The target is a plant glutaredoxin (from Pentapetalae): MFLAYDVKDNPVMLYMKGVPELPQCGFSSLAIRVLKPYQVPLASRNILEDPELKSAVKAFSHWPTFPQIFIKGELVGGSDIILNMHQNGELKEKLKEISGSQENKSEVNC

The starting design is a 73-residue minibinder: GPLTPEERRRELRKAIAAHQEAVRDHVDWIRQGVRNAREGRLSPEEIARVAEIFLEMLPSIAAALARVQRLAQ

Co-folded model of the target and the binder:
């Protein structure tokens, strides 16, 4: 199983029900609402269309529910946890390096 | 190509499970929101967000059911 590469190669990785453009669960919708304003690269996988992925993610993370948010390869939690982190400023700090790092690296022609 | 009968049955079972999960998630979302509101843990803006998301998910519930209906034909 290559989930370790999945979360390492994507600074923010979201395993969710649906896709960011059309979440299929209120908890997944909340996670997207919390993360989108930060304007970071947000990778996602829809676990509803892949039961083997759903099971593999649960085994990998030891977390029983979705969404599951990984930042810099570490499981941070679900939608309630990242909402709390947003409200207390922890999420902004955890994502700060990702935002600045991407903008500095993507197009250096200026 | 078209699905074999075995593939169609497998896809139907998956679609039914997905629909049932979507309904359960929808109920769980509003149940949690109502409980939190009753216990004084939500601001008026947070209560509004709970309701907005509840309504936003209705098209997804309908789409999941429509998929079951198409596969069952």
């Amino acid at each position: 199983m290559f989930l370790a590469y999945d979360v390492k190669d994507n600074p923010v990785m979201l395993y969710m029900k649906g896709v960011p453009e059309l979440p299929q669960c209120g908890f997944s919708s909340l996670a997207i609402r919390v993360l989108k304003p930060y304007q970071v690269p947000l990778a996602s996988r829809n676990i509803l269309e892949d039961p083997e992925l759903k099971s593999a993610v649960k085994a990998f993370s030891h977390w029983p529910t979705f969404p599951q948010i990984f930042i810099k390869g570490e499981l941070v939690g679900g939608s309630d946890i990242i909402l709390n982190m947003h409200q207390n400023g922890e999420l902004k700090e955890k994502l700060k390096e990702i935002s600045g790092s991407q903008e500095n690296k993507s197009e250096v022609n200026c | 190509g078209p699905l074999t009968p075995e593939e169609r049955r497998r896809e139907l079972r998956k679609a039914i499970a997905a629909h049932q999960e979507a309904v359960r998630d929808h109920v769980d979302w509003i149940r949690q929101g109502v409980r939190n509101a009753r216990e004084g843990r939500l601001s008026p803006e947070e209560i509004a967000r709970v309701a907005e998301i509840f309504l936003e998910m209705l098209p997804s519930i309908a789409a999941a059911l429509a998929r079951v209906q198409r596969l069952a034909q």

The site centres on a stretch of the target running from P23 to L30, where C25, G26, F27 and L30 offer a largely nonpolar surface. Positive charges flank it: K17 and K54 face the binder's first helix, and R33 faces its second, which also reaches toward target L83 and Q87. All structures and outcomes here are computed rather than measured, so real binding may differ. Each mutant is made from the working design, the best sequence so far, and compared with it.

Binder D25, in the first helix, forms a salt bridge with target K17 and rests against C25. What does D25W do?

Result: Predicted affinity falls sharply, and the mutant cannot be placed on the target with confidence. Tryptophan removes the charge that pairs with K17 and adds a bulky ring, and either could be responsible. The starting sequence remains the working design.

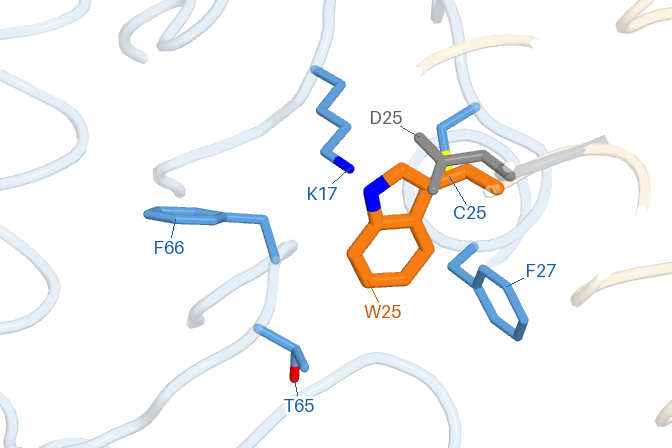
D25W is laid onto the earlier design's pose near target K17, C25 and F27, with the old side chain gray, the new one orange and target residues blue. Each close-up shows one of several predicted models, with close polar atoms joined by dashes; the discussion ignores those that don't recur across predictions.

In the second helix, binder E56 hydrogen-bonds to target S29 and pairs with the charge of R33. How does E56A fare?

Result: There is a large fall in predicted affinity, with no reliable bound arrangement. Alanine's methyl group can make neither polar interaction, which probably explains the loss. E56 stays.

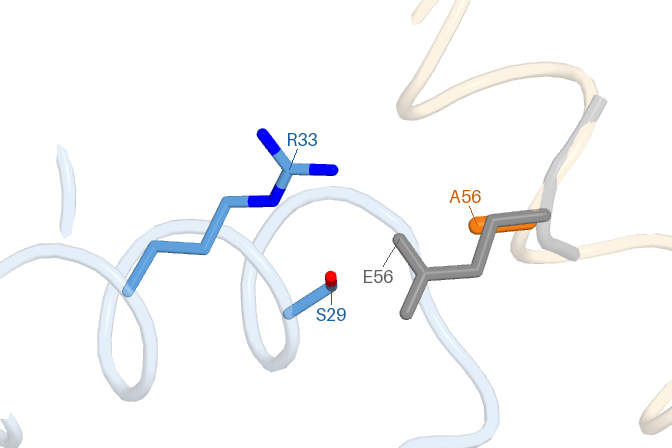
E56A is overlaid on the earlier pose beside target S29 and R33.

Binder Q32, in the first helix, lies against the ring of target F27. What follows from Q32F?

Result: Predicted affinity falls, and Q32 is kept. Aromatic rings can pack well together, but this mutant's placement is too uncertain to show any such pairing. The larger, stiffer side chain may fit less easily than glutamine.

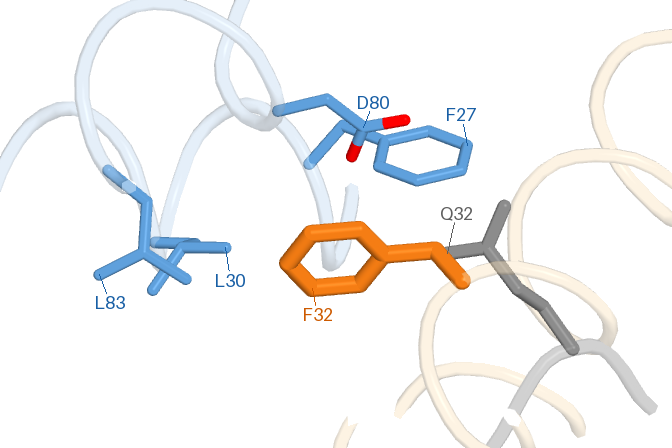
Q32F is shown with target F27, L30, D80 and L83.

Binder E21, in the first helix, forms salt bridges with target K17 and K54. What is the effect of E21Q?

Result: Predicted affinity falls steeply, and no dependable complex emerges. Glutamine has nearly the shape of glutamate and can still hydrogen-bond, so the missing negative charge is the likely cause. The working design retains E21.

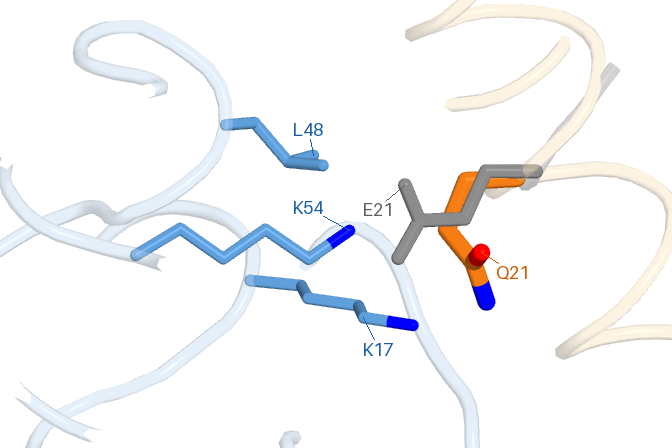
E21Q is laid onto the earlier pose near target K17, L48 and K54.

Leucine is close to aspartate in size but nonpolar. How does D25L affect the binder, given the aspartate's contacts with target K17 and C25?

Result: The fall in predicted affinity is large, and the binder's position is unresolved. Since a side chain much smaller than tryptophan also does poorly, loss of the salt bridge seems a better explanation than bulk alone. D25 stays.

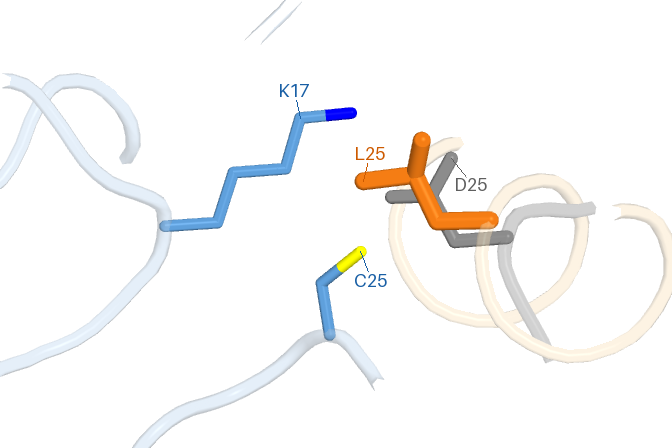
D25L is superimposed on the earlier pose beside target K17 and C25.

E21K puts a lysine where the binder's glutamate meets target K17 and K54. What happens?

Result: Predicted affinity falls a long way, with no trustworthy placement, and the substitution is dropped. The new lysine would probably be repelled by the target's lysines, although E21Q suggests that losing the acid is already enough to do serious harm.

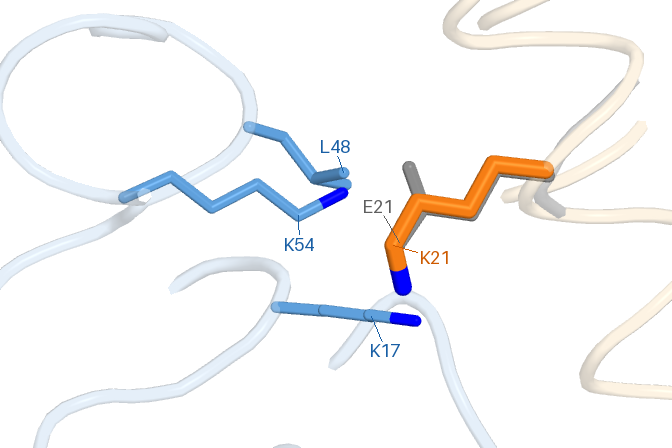
E21K is overlaid on the earlier pose with target K17, L48 and K54.

Binder R49, in the second helix, only grazes target L30, R33 and L83. How does R49L compare?

Result: Predicted affinity rises sharply, and R49L joins the working design. The leucine settles against target R33. The substitution probably relieves repulsion between neighbouring arginines while supplying a nonpolar surface for the hydrocarbon stem of R33. A charged target residue can be a packing partner too.

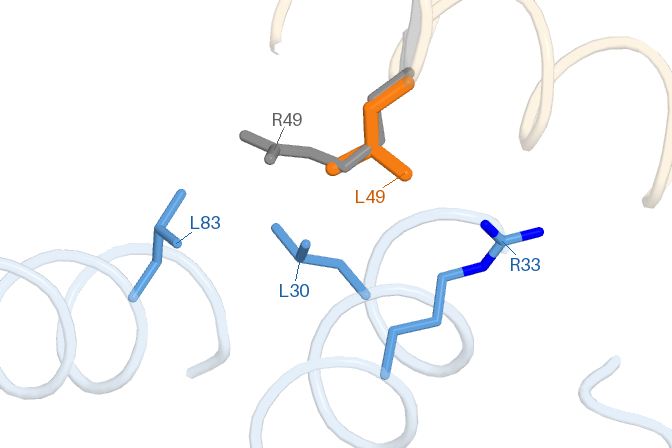
R49L is shown among target L30, R33 and L83.

With L49 in place, binder D25 still pairs with target K17 and touches C25. What comes of D25K?

Result: Predicted affinity falls heavily, and no bound position can be assigned with confidence. The likely reason is that attraction to K17 gives way to repulsion. The working design keeps D25.

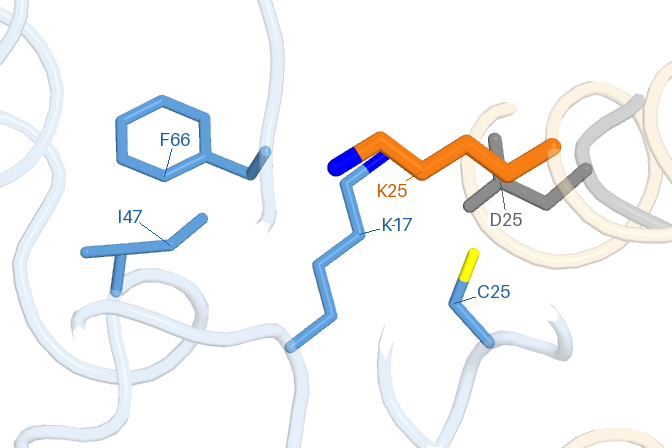
D25K is laid onto the earlier pose near target K17, C25, I47 and F66.

Binder I53, in the second helix, sits against target G26, L30 and R33. What does I53S change?

Result: A large fall in predicted affinity follows, and the modelled complex is unreliable. Glycine has no side chain, so target G26 leaves space that isoleucine can cover. Small, polar serine probably leaves that space and the adjoining L30 poorly packed. I53 is retained.

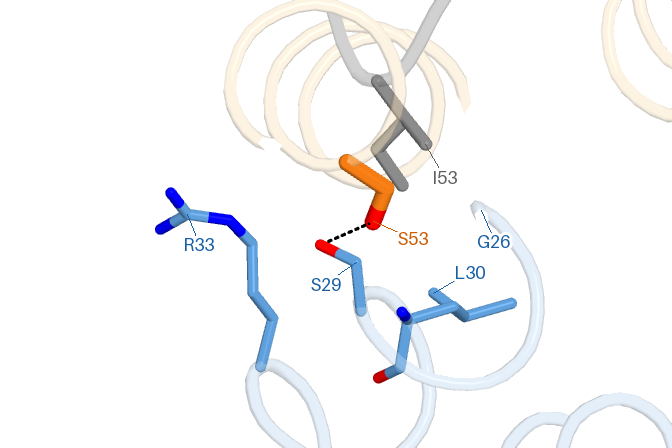
I53S is shown with target G26, S29, L30 and R33.

E56Q exchanges an acid for an amide where the binder has a hydrogen bond to target S29 and a salt bridge to R33. How does this mutant do?

Result: Predicted affinity falls, so E56 stays. Q56 hydrogen-bonds to both S29 and R33 but cannot form the salt bridge. The penalty is milder than that of E56A in the starting design, suggesting that hydrogen bonds provide part of glutamate's value and its charge adds more.

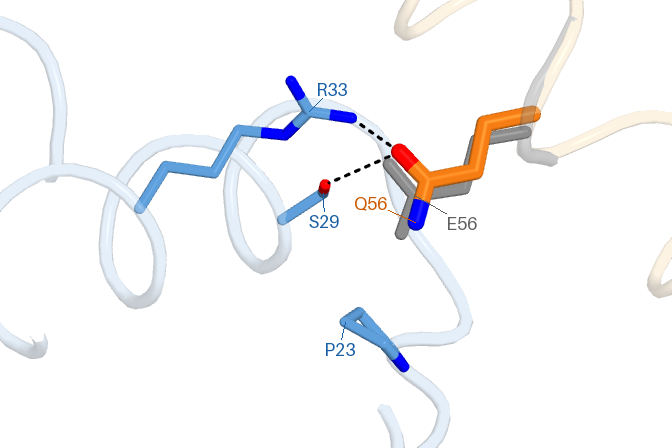
E56Q appears beside target P23, S29 and R33.

Binder W29, in the first helix, covers target G26, F27 and L30. What is the outcome of W29F?

Result: Predicted affinity rises by a wide margin, and the working design becomes W29F/R49L. F29 touches the same target residues as the tryptophan. Elsewhere, the backbone of binder loop residue R41 gains a hydrogen bond to target Q87, and binder E46 now leans on target L83 and Q87. The smaller ring may let the binder seat more closely while still covering the nonpolar patch.

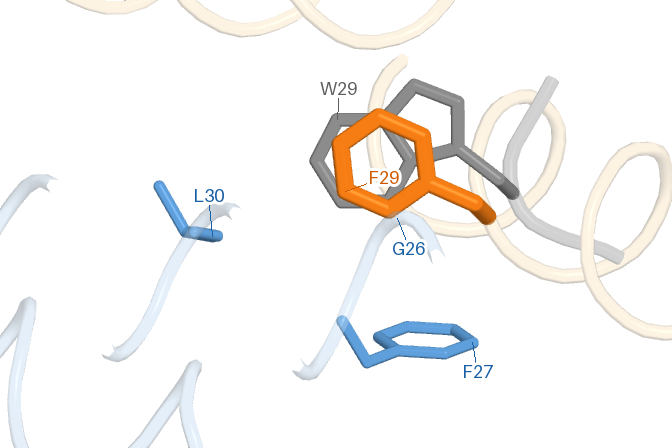
W29F is shown against target G26, F27 and L30.

Binder E46, in the second helix, contacts target L83 and Q87 and hydrogen-bonds to the latter. What does E46F bring?

Result: Predicted affinity is about the same, and the working design is unchanged. F46 lies against target L83, H86 and Q87 without the side-chain hydrogen bond. Binder L42 also meets target L83, and the backbone of binder S43 hydrogen-bonds to target Q87. These gains may merely offset what is lost.

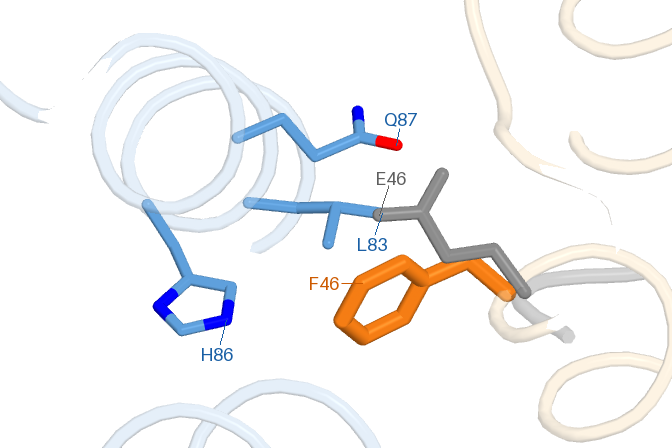
E46F is drawn with target L83, H86 and Q87.

What if the same binder glutamate, with its packing against target L83 and its hydrogen bond to Q87, is replaced through E46Q?

Result: Predicted affinity holds roughly steady, and E46 is kept. Q46 reproduces both the packing and the hydrogen bond. Charge appears to matter little here, plausibly because the target partners are neutral, unlike those of binder E21 and E56.

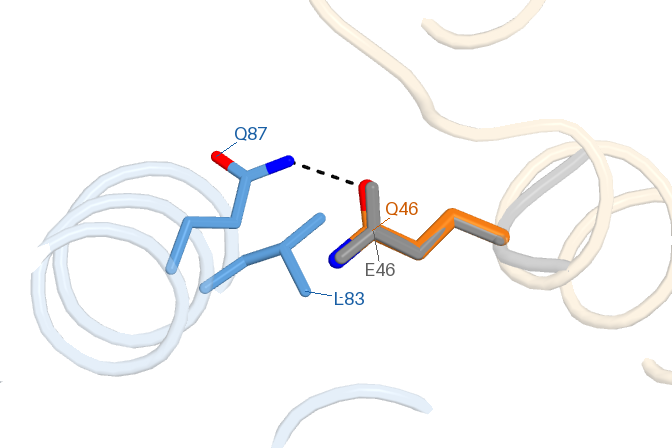
E46Q is shown next to target L83 and Q87.

Binder D25 has its salt bridge to target K17 and its contact with C25. How does D25E, which lengthens the acid by one carbon, perform?

Result: Predicted affinity falls, and D25 remains. E25 keeps the salt bridge and lies along K17, but it no longer touches C25, and binder Q32 loses contact with target F27. The longer side chain may nudge the first helix out of place. The other substitutions at this position cost more, suggesting that charge matters most and length refines the fit.

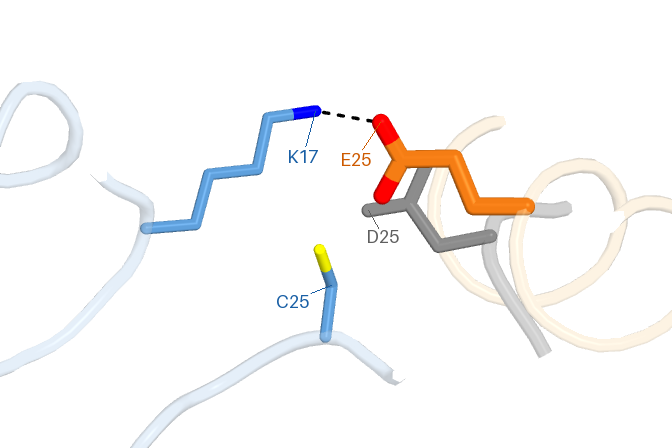
D25E appears with target K17 and C25.

Binder F29 rests on target G26, F27 and L30. What happens with the smaller, polar ring of F29H?

Result: Predicted affinity falls greatly, and the binder adopts a different pose. H29 still touches target F27 but leaves G26 and L30, instead contacting T65 and hydrogen-bonding to the backbone of F66. Histidine probably suits the nonpolar patch poorly, so the benefit of W29F seems to depend on keeping the ring hydrophobic. F29 stays.

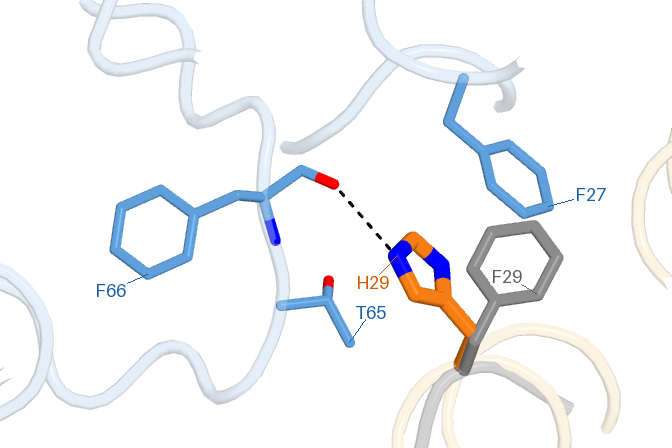
F29H is shown near target F27, T65 and F66, with the old binder laid onto the new pose.

Binder M57, in the second helix, lies across target P23, C25 and G26. Where does M57I leave the design?

Result: Predicted affinity hardly moves, and M57 is retained. I57 keeps target C25 and G26 and trades P23 for Q24, while binder L49 loses a contact it has with target L30 in the working design. Either nonpolar side chain seems able to cover this part of the site.

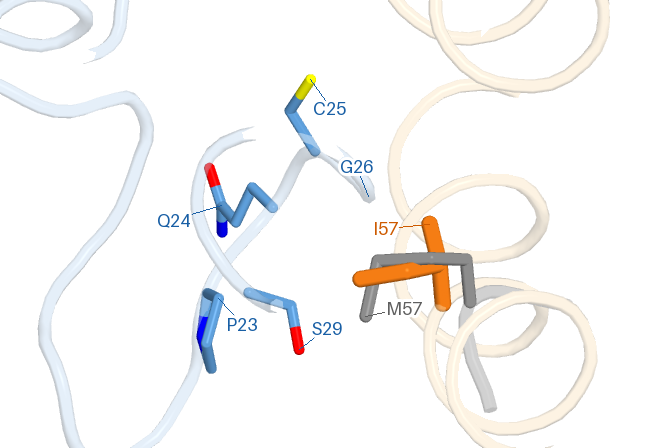
M57I is drawn with target P23, Q24, C25, G26 and S29.

The best design of the series is W29F/R49L, with a predicted affinity far above that of the start: GPLTPEERRRELRKAIAAHQEAVRDHVDFIRQGVRNAREGRLSPEEIALVAEIFLEMLPSIAAALARVQRLAQ

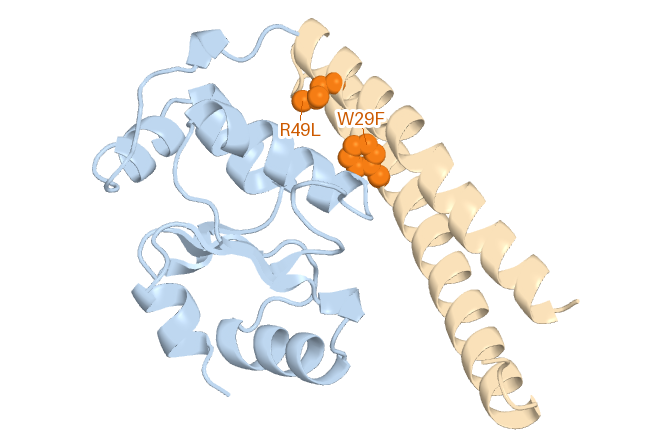
The whole final complex is shown with the target pale blue, the binder pale orange and the substituted side chains F29 and L49 as orange spheres.

Against this target, the predictions favor a nonpolar centre flanked by acids. At the centre, binder F29 covers target G26, F27 and L30, and phenylalanine is strongly preferred to larger tryptophan or polar histidine. Binder I53 covers target G26, S29 and L30 and appears to need its hydrophobic bulk. At binder position 49, beside target L30 and R33, leucine is much preferred to arginine.

Around that centre, binder E21 and D25 pair with target K17 in the final model, while binder E56 and the untested E52 pair with target R33. The predictions favor keeping negative charge at positions 21, 25 and 56, with the shorter aspartate at 25. They weigh against neutral replacements for these acids, lysine at 21 or 25, and phenylalanine in place of binder Q32. There is more freedom at binder position 46, where glutamate, glutamine and phenylalanine give similar predicted affinity, and at 57, where methionine and isoleucine do about equally well.